# Fitting a nanobody to a CHC2 zinc finger protein

The target is a CHC2-type zinc finger domain-containing protein from Gemmatimonadota, possibly just one domain of it.

Target sequence: MIPDDVVDQVAHAADIVAIIGEHVRLKKTGSVYRGPCPFHQGTNANFSVVPGGGYTCFVCGEKGSVFTFVQKRLGLTFVEAVKYVGEKSGIEVVEVQRKREGPDPREPL

The site spans several strands and their adjoining loops and helices, mixing hydrophobic and charged side chains. The binder is a 121-residue nanobody, numbered sequentially rather than by an antibody scheme.

Starting nanobody: QVQLQESGGGLEQPGGSLRLSCATSGVTSGIWRIGWYRQAPGKQRELVATFLGEDVIYYADFVEGRFTISRDNAKNTVYLQMNGLRPEDTAVYYCHADRIGPVRLRNEEYWGQGTQVTVSS

The predicted pose of the binder on its target:
């Protein structure tokens, strides 16, 4: 698992516009970036990406963080998405796994 | 805690006007989608108009320039000015707030109680 503070660090460091922009043609419109929604196959620029925030589509209602986007668009698990975004953001993400232990010889199974 | 309170609904004639108000409280700093949905009998709830952040506004196509969303940050209130009302605008109108943050560790989507708008035919 990845500690919550690491997830938060990656989310705030991530350039969501740059990362989503690798998959969606975005144009700056005021304080946000807009383009065609990759989820409902629309051609109008109703998909919005907010710098320092998340994404939302006004038409189909898809919304989420940069992690949500890469999970859905690239077929990643949450852990994989955090690592992917961390790599793009210059943050090494290390999982904390419980060491797998066999039965303690002093405890019954 | 976010609370949303709508007012201003009522009965109007075709071509008439109404102004809906949504008093907001507990809306913290950050990037929010705040606006209006409606639900007519037997239909799904649909987006009417919304702010995204400070300066982006979206209107559904069916609005056709007849409605205007606005806000007064000093009063923490979001408005929907509805002009050129039609019978098909008859619905319950809901204020909606949804935080568009970089991390969605918790649900931050909120709805008001709704206000009825009825346009006679």

All structures and binding outcomes here come from computation, not experiment. Each mutant is made from, and compared with, the best design so far. Substitutions are always in the nanobody, and target residues are marked as such.

## Mutant 1: Thr50Gln and Asp98Gly

Thr50 in CDR2 packs against target Phe58, and Asp98 in CDR3 forms a salt bridge with target Lys63. Predicted binding is much weaker, with no reliable pose. Glycine cannot pair with lysine and glutamine may crowd the phenylalanine, so either could be responsible.

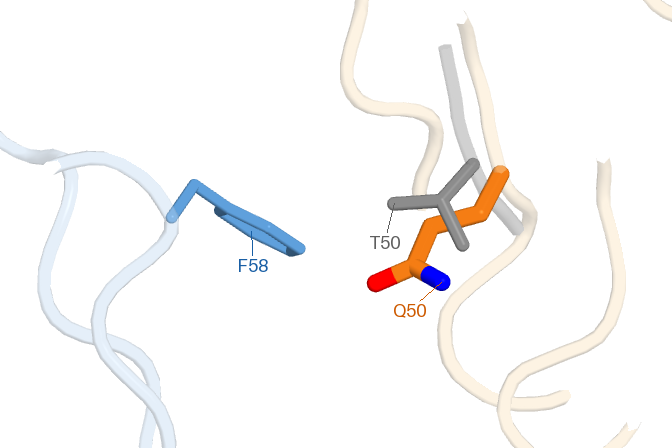
Thr50Gln beside target Phe58, with the old side chain gray, the new one orange and target residues blue. Dashes in these pictures mark polar contacts in a single prediction; the text counts only contacts that most of the models share.

## Mutant 2: Ile31Val and Ile100Gln

Ile31 in CDR1 touches target Val50, while Ile100 in CDR3 lies on target Gly54. The pair is expected to hurt. Val31 keeps its contact and Gln100 makes a backbone hydrogen bond with the glycine, but binder Leu52 leaves target Thr56. The new bond may not repay the lost hydrophobic packing.

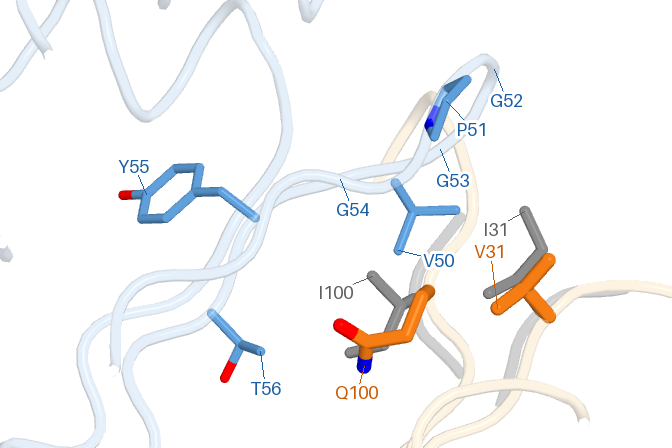
Ile100Gln and Ile31Val along target Val50 to Thr56.

## Mutant 3: Asp55Leu and Tyr58Leu

In CDR2, Asp55 hydrogen-bonds to target Ser31 and Tyr58 packs on target Phe58. These substitutions are predicted to impair binding severely, and no convincing complex emerges. Leucine supplies neither a hydrogen-bonding side chain nor an aromatic ring, and either loss could matter.

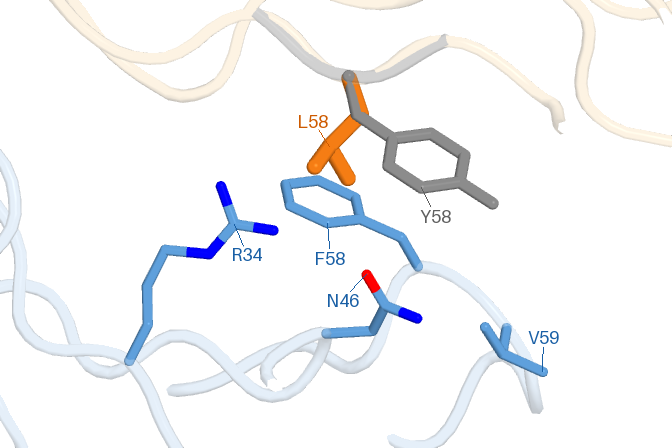
Tyr58Leu near target Arg34 and Phe58, with the mutant laid onto the earlier pose.

## Mutant 4: Ile31Val and Val103Tyr

Ile31 rests on target Val50, and Val103 in CDR3 on the helical target residue Ala11. Predicted binding is stronger, and both substitutions are carried forward. Both contacts survive, while the backbones of Tyr103 and Ile100 hydrogen-bond to target Gly52 and Gly54, respectively. CDR2 also rearranges its packing. Better anchoring of CDR3 may explain the gain, though neither substitution is tested alone.

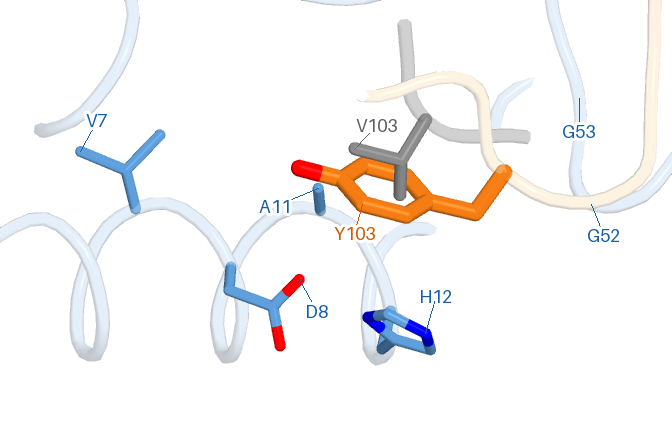
Val103Tyr near target Ala11 and Gly52, with the old binder laid onto the new pose.

## Mutant 5: Val56Thr and Asn107Leu

Binder Val56 in CDR2 now touches target Phe58, whereas Asn107 in CDR3 has no steady partner. The combination is predicted to be beneficial and becomes the best design so far. The new threonine hydrogen-bonds to target Ser31 and packs on target Val32, suiting a partly polar spot. Leu107 covers target Lys63 and Gly64. The pose shifts, taking binder Val31 off target Val50 and bringing binder Trp32 onto target Val50, Gly53 and Gly54. Any of these changes could contribute.

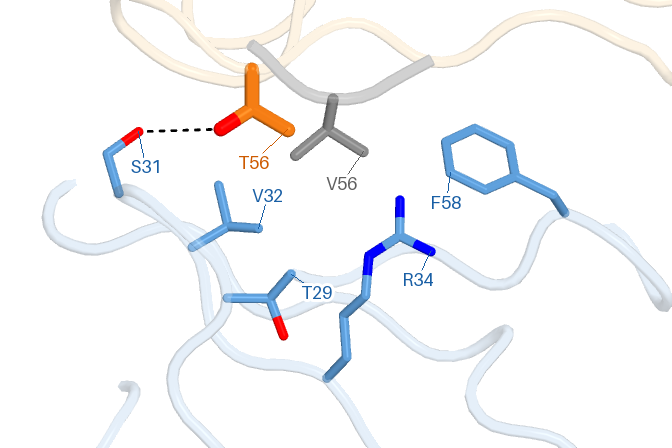
Val56Thr beside target Ser31, Val32 and Phe58.

## Mutant 6: Tyr58Asp

Binder Tyr58 lies against target Phe58. Replacing it is predicted to be strongly deleterious. Aspartate still touches the ring and gains a salt bridge with target Arg34, but the pose moves and binder Trp32 loses the contacts it had just gained. The aromatic side chain probably helps position the whole nanobody.

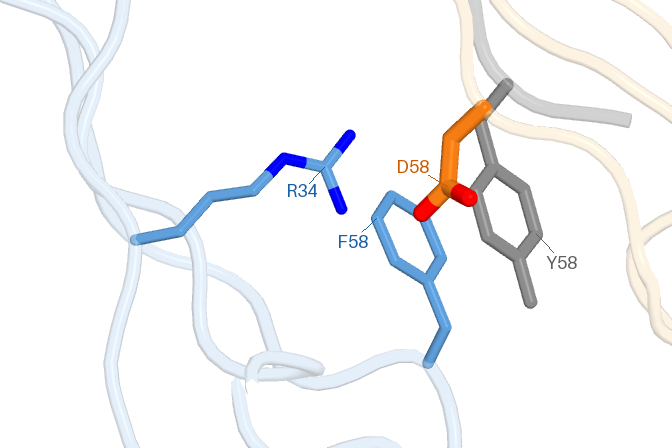
Tyr58Asp with target Arg34 and Phe58.

## Mutant 7: Thr50Tyr and Thr56Ala

Binder Thr50 packs on target Phe58, and binder Thr56 engages target Ser31 and Val32. Together the substitutions are expected to hurt badly, leaving no dependable pose. Alanine lacks the hydroxyl for the serine, while tyrosine, like glutamine earlier, may be too large for position 50.

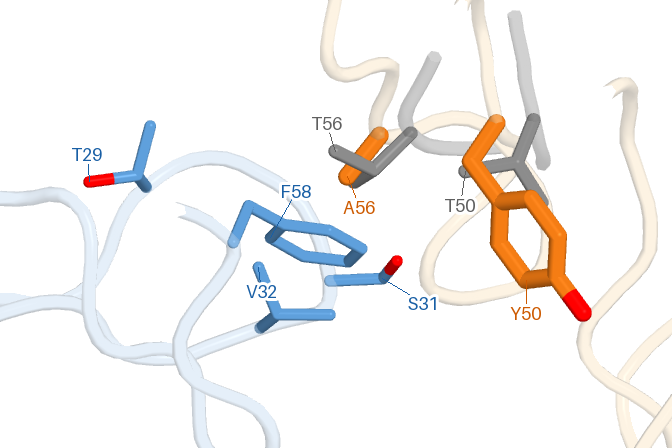
Thr56Ala and Thr50Tyr near target Ser31, Val32 and Phe58.

## Mutant 8: Trp32Gln and Tyr58Val

Trp32 in CDR1 spreads across target Val50 and Gly53 through Thr56, while Tyr58 meets target Phe58. Predicted binding is weaker. Gln32 hydrogen-bonds to target Gly54 and Thr56 but packs on fewer residues, and Val58 keeps the phenylalanine contact. Hydrogen bonds from binder Arg33, Thr56 and His96 disappear. Smaller side chains seem to be poor replacements for these broad rings.

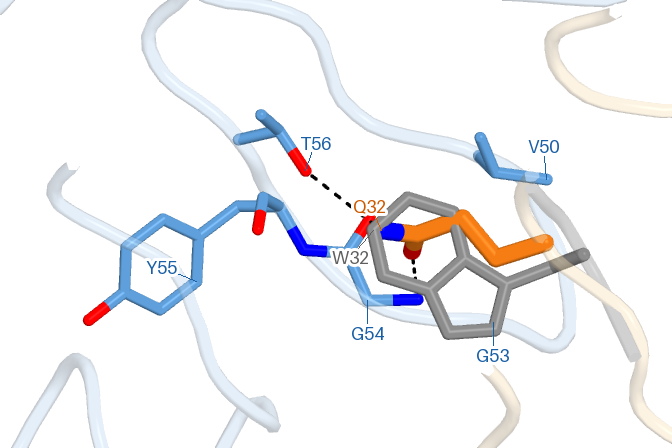
Trp32Gln over target Val50 and Gly53 to Thr56.

## Mutant 9: Asp98Glu and Glu109Tyr

Both CDR3 acids form salt bridges with target Lys63. This pair is predicted to be harmful. Glu98 preserves its bridge, but Tyr109 only packs against the lysine, and binder His96 loses its hydrogen bond to it. The lysine probably prefers its full set of polar partners.

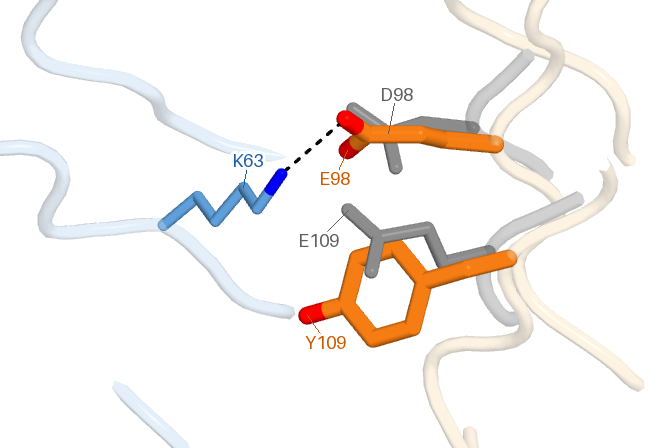
Asp98Glu and Glu109Tyr around target Lys63.

## Mutant 10: Arg104Gly and Leu105Ile

In CDR3, Arg104 packs on target Ala11 and His12. Leu105 touches target Val7, Phe67 and Phe78, with a backbone hydrogen bond to target Ser65. Predicted binding is far weaker. Gly104 only grazes the surface, Ile105 loses target Phe67, and a shift in pose strips contacts from binder Trp32. CDR3 may have lost too much support against the helices.

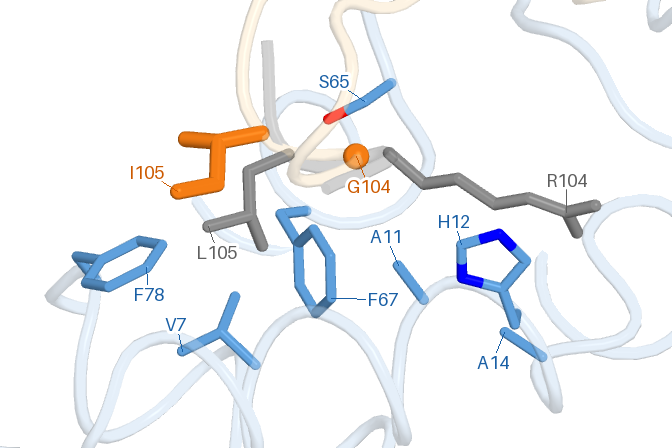
Leu105Ile and Arg104Gly near target Val7, Ala11, Phe67 and Phe78.

## Mutant 11: Arg104Val

Here only the arginine lying on target Ala11 and His12 changes. The substitution is predicted to impair binding. Valine merely brushes target Val7, Asp8 and Phe67. Like glycine, it lacks the reach and positive charge that probably suit this acidic helix.

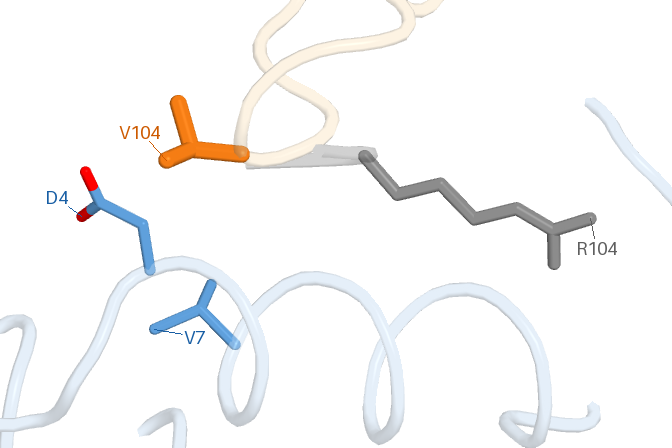
Arg104Val near target Asp4 and Val7, with the old binder laid onto the new pose.

## Mutant 12: Leu52Pro

Leu52 in CDR2 spans target Val50, Thr56 and Phe58. Proline is expected to hurt greatly, and the complex cannot be placed with confidence. It likely gives up that hydrophobic reach and may also distort the CDR2 backbone.

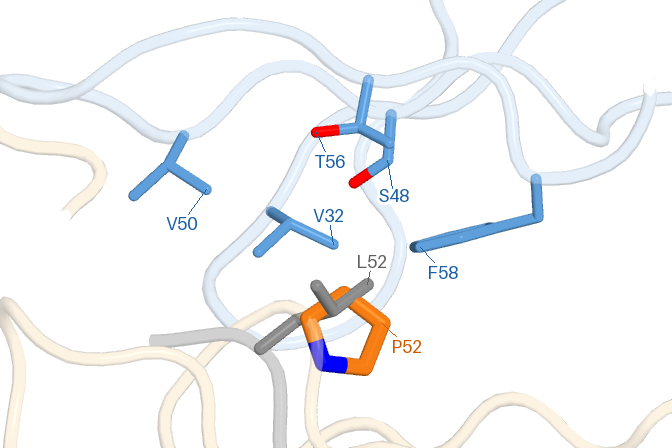
Leu52Pro facing target Val50, Thr56 and Phe58.

## Mutant 13: Trp32Phe and Arg106Ile

Trp32 covers target Val50 and Gly53 through Thr56. Binder Arg106 in CDR3 reaches the target's tail, hydrogen-bonding to the backbone of target Pro105 and packing on target Pro108. The pair is predicted to be very harmful, with no settled pose. Phenylalanine offers less surface and isoleucine no side-chain hydrogen bond, but their effects cannot be separated.

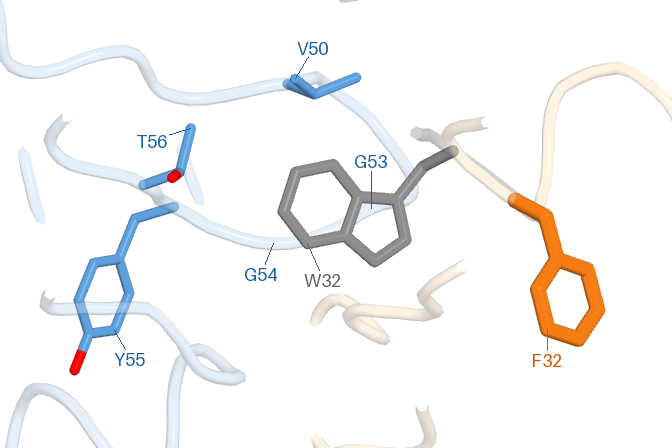
Trp32Phe over target Val50 and Gly53 to Thr56, with the mutant laid onto the earlier pose.

## Mutant 14: Arg104Gly and Arg106Lys

Binder Arg104 touches target Ala11 and His12, and binder Arg106 contacts the target's tail. Predicted binding is much weaker. Gly104 makes only glancing contacts, Lys106 finds no lasting partner despite keeping the charge, and binder Leu52 leaves target Val50. Losing Arg104 probably contributes, given the valine result.

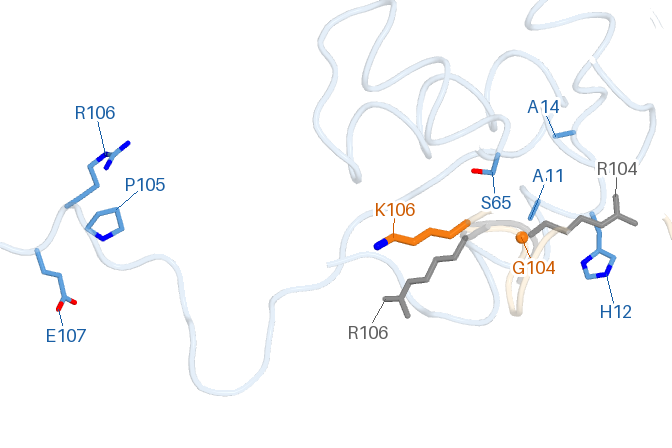
Arg104Gly and Arg106Lys near target Ala11, His12 and Pro105.

## Mutant 15: Leu52Val and Asp55Asn

Leu52 packs on target Val50, Thr56 and Phe58, and Asp55 hydrogen-bonds to target Ser31. The two substitutions are predicted to be highly deleterious, yielding no trustworthy pose. Valine may be too short to span the patch, and asparagine may be a poorer acceptor for the serine.

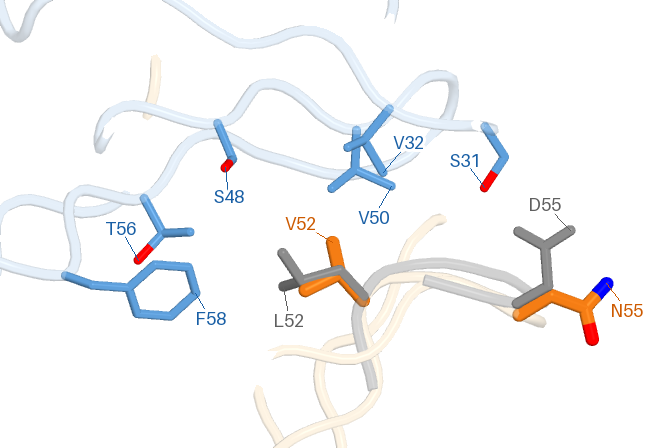
Leu52Val and Asp55Asn near target Ser31, Val50 and Phe58, with the mutant laid onto the earlier pose.

## Mutant 16: Tyr58Asp and Leu105Gly

Tyr58 packs on target Phe58, and Leu105 on target Val7, Phe67 and Phe78. This combination is expected to hurt considerably. Gly105 has no steady contact. Asp58 again pairs with target Arg34, while the pose shifts and binder Trp32 loses packing. That repeats mutant 6, so the aspartate could account for the loss.

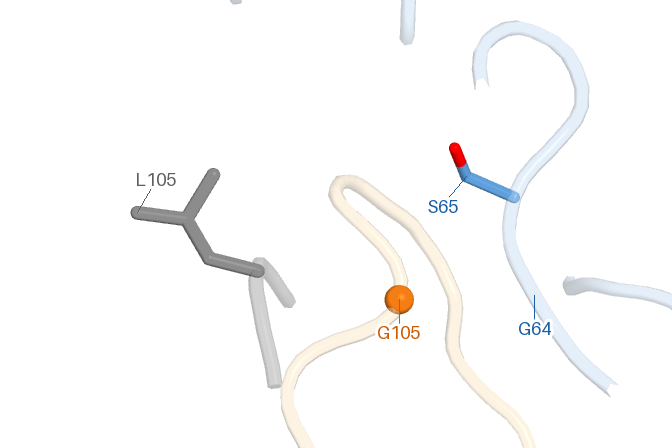
Leu105Gly near target Gly64 and Ser65, with the old binder laid onto the new pose.

## Mutant 17: Leu105Gly

Leu105, which fills the patch at target Val7, Phe67 and Phe78, now changes alone. Glycine is predicted to improve binding and is carried forward. It hardly touches the target, but its neighbors gain: binder Tyr103 hydrogen-bonds to target Asp4, and binder Arg104 forms a salt bridge with that aspartate and packs on target Val7. The extra room and flexibility probably let CDR3 settle differently against the helix.

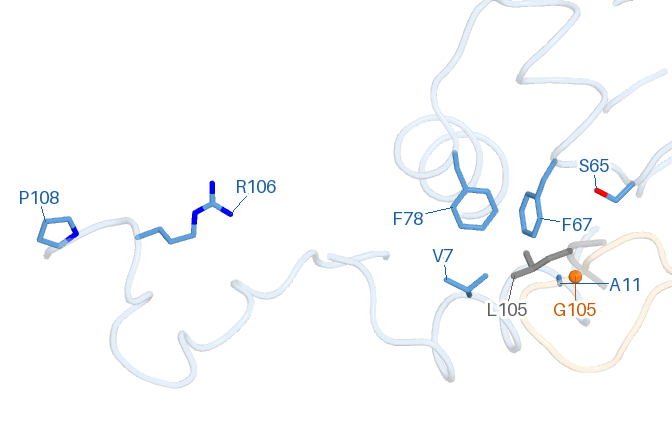
Leu105Gly near target Val7, Ala11, Phe67 and Phe78.

## Mutant 18: Leu107Tyr

Binder Leu107 lies on target Lys63 and Gly64. With tyrosine, predicted binding is far weaker and no credible pose remains. The rigid ring may be too bulky beside the lysine's polar partners, though no contacts are available to confirm this.

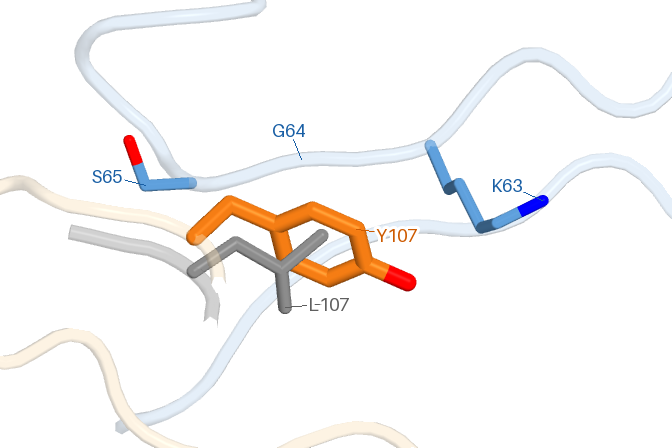
Leu107Tyr beside target Lys63, Gly64 and Ser65.

## What this target wants

The best design overall is mutant 17, carrying Ile31Val, Val56Thr, Val103Tyr, Leu105Gly and Asn107Leu. Its predicted binding is much stronger than the starting nanobody's, and its interface is modelled with confidence.

Final nanobody: QVQLQESGGGLEQPGGSLRLSCATSGVTSGVWRIGWYRQAPGKQRELVATFLGEDTIYYADFVEGRFTISRDNAKNTVYLQMNGLRPEDTAVYYCHADRIGPYRGRLEEYWGQGTQVTVSS

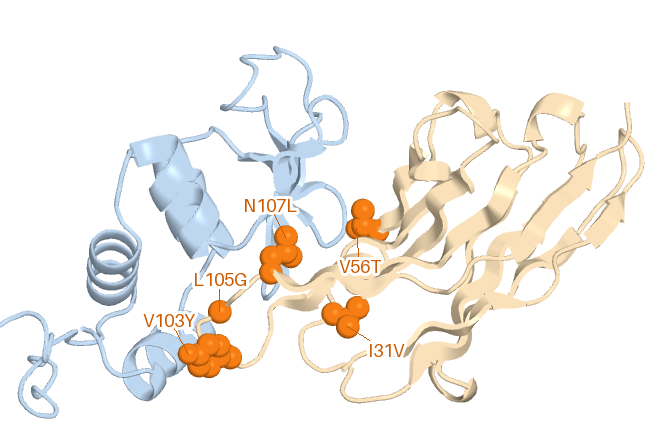
The final complex, with the target pale blue, the nanobody pale orange and side chains that differ from the start as orange spheres.

The predictions favor hydrophobic cover for the target's strands. Binder Trp32 lies across the glycine-rich stretch, while Leu47, Thr50, Leu52 and Tyr58 surround target Phe58. Position 52 appears to need leucine's reach, and position 58 an aromatic ring. Alongside them, binder Asp55 and Thr56 supply short polar side chains for target Ser31, and binder Arg33 hydrogen-bonds to target Thr56.

In CDR3, the predictions favor His96, Asp98 and Glu109 around target Lys63, with leucine packing at position 107. Against the helices they favor Tyr103 and Arg104, both engaging target Asp4, followed by a glycine that appears to give them room.

The single substitutions argue against proline at binder position 52, aspartate at 58, valine at 104 and tyrosine at 107. Paired substitutions suggest, less firmly, avoiding larger residues at 50, smaller ones at 32 and the loss of either acid near target Lys63. A new salt bridge or hydrogen bond is not expected to help if it comes at the cost of the packing that holds the pose.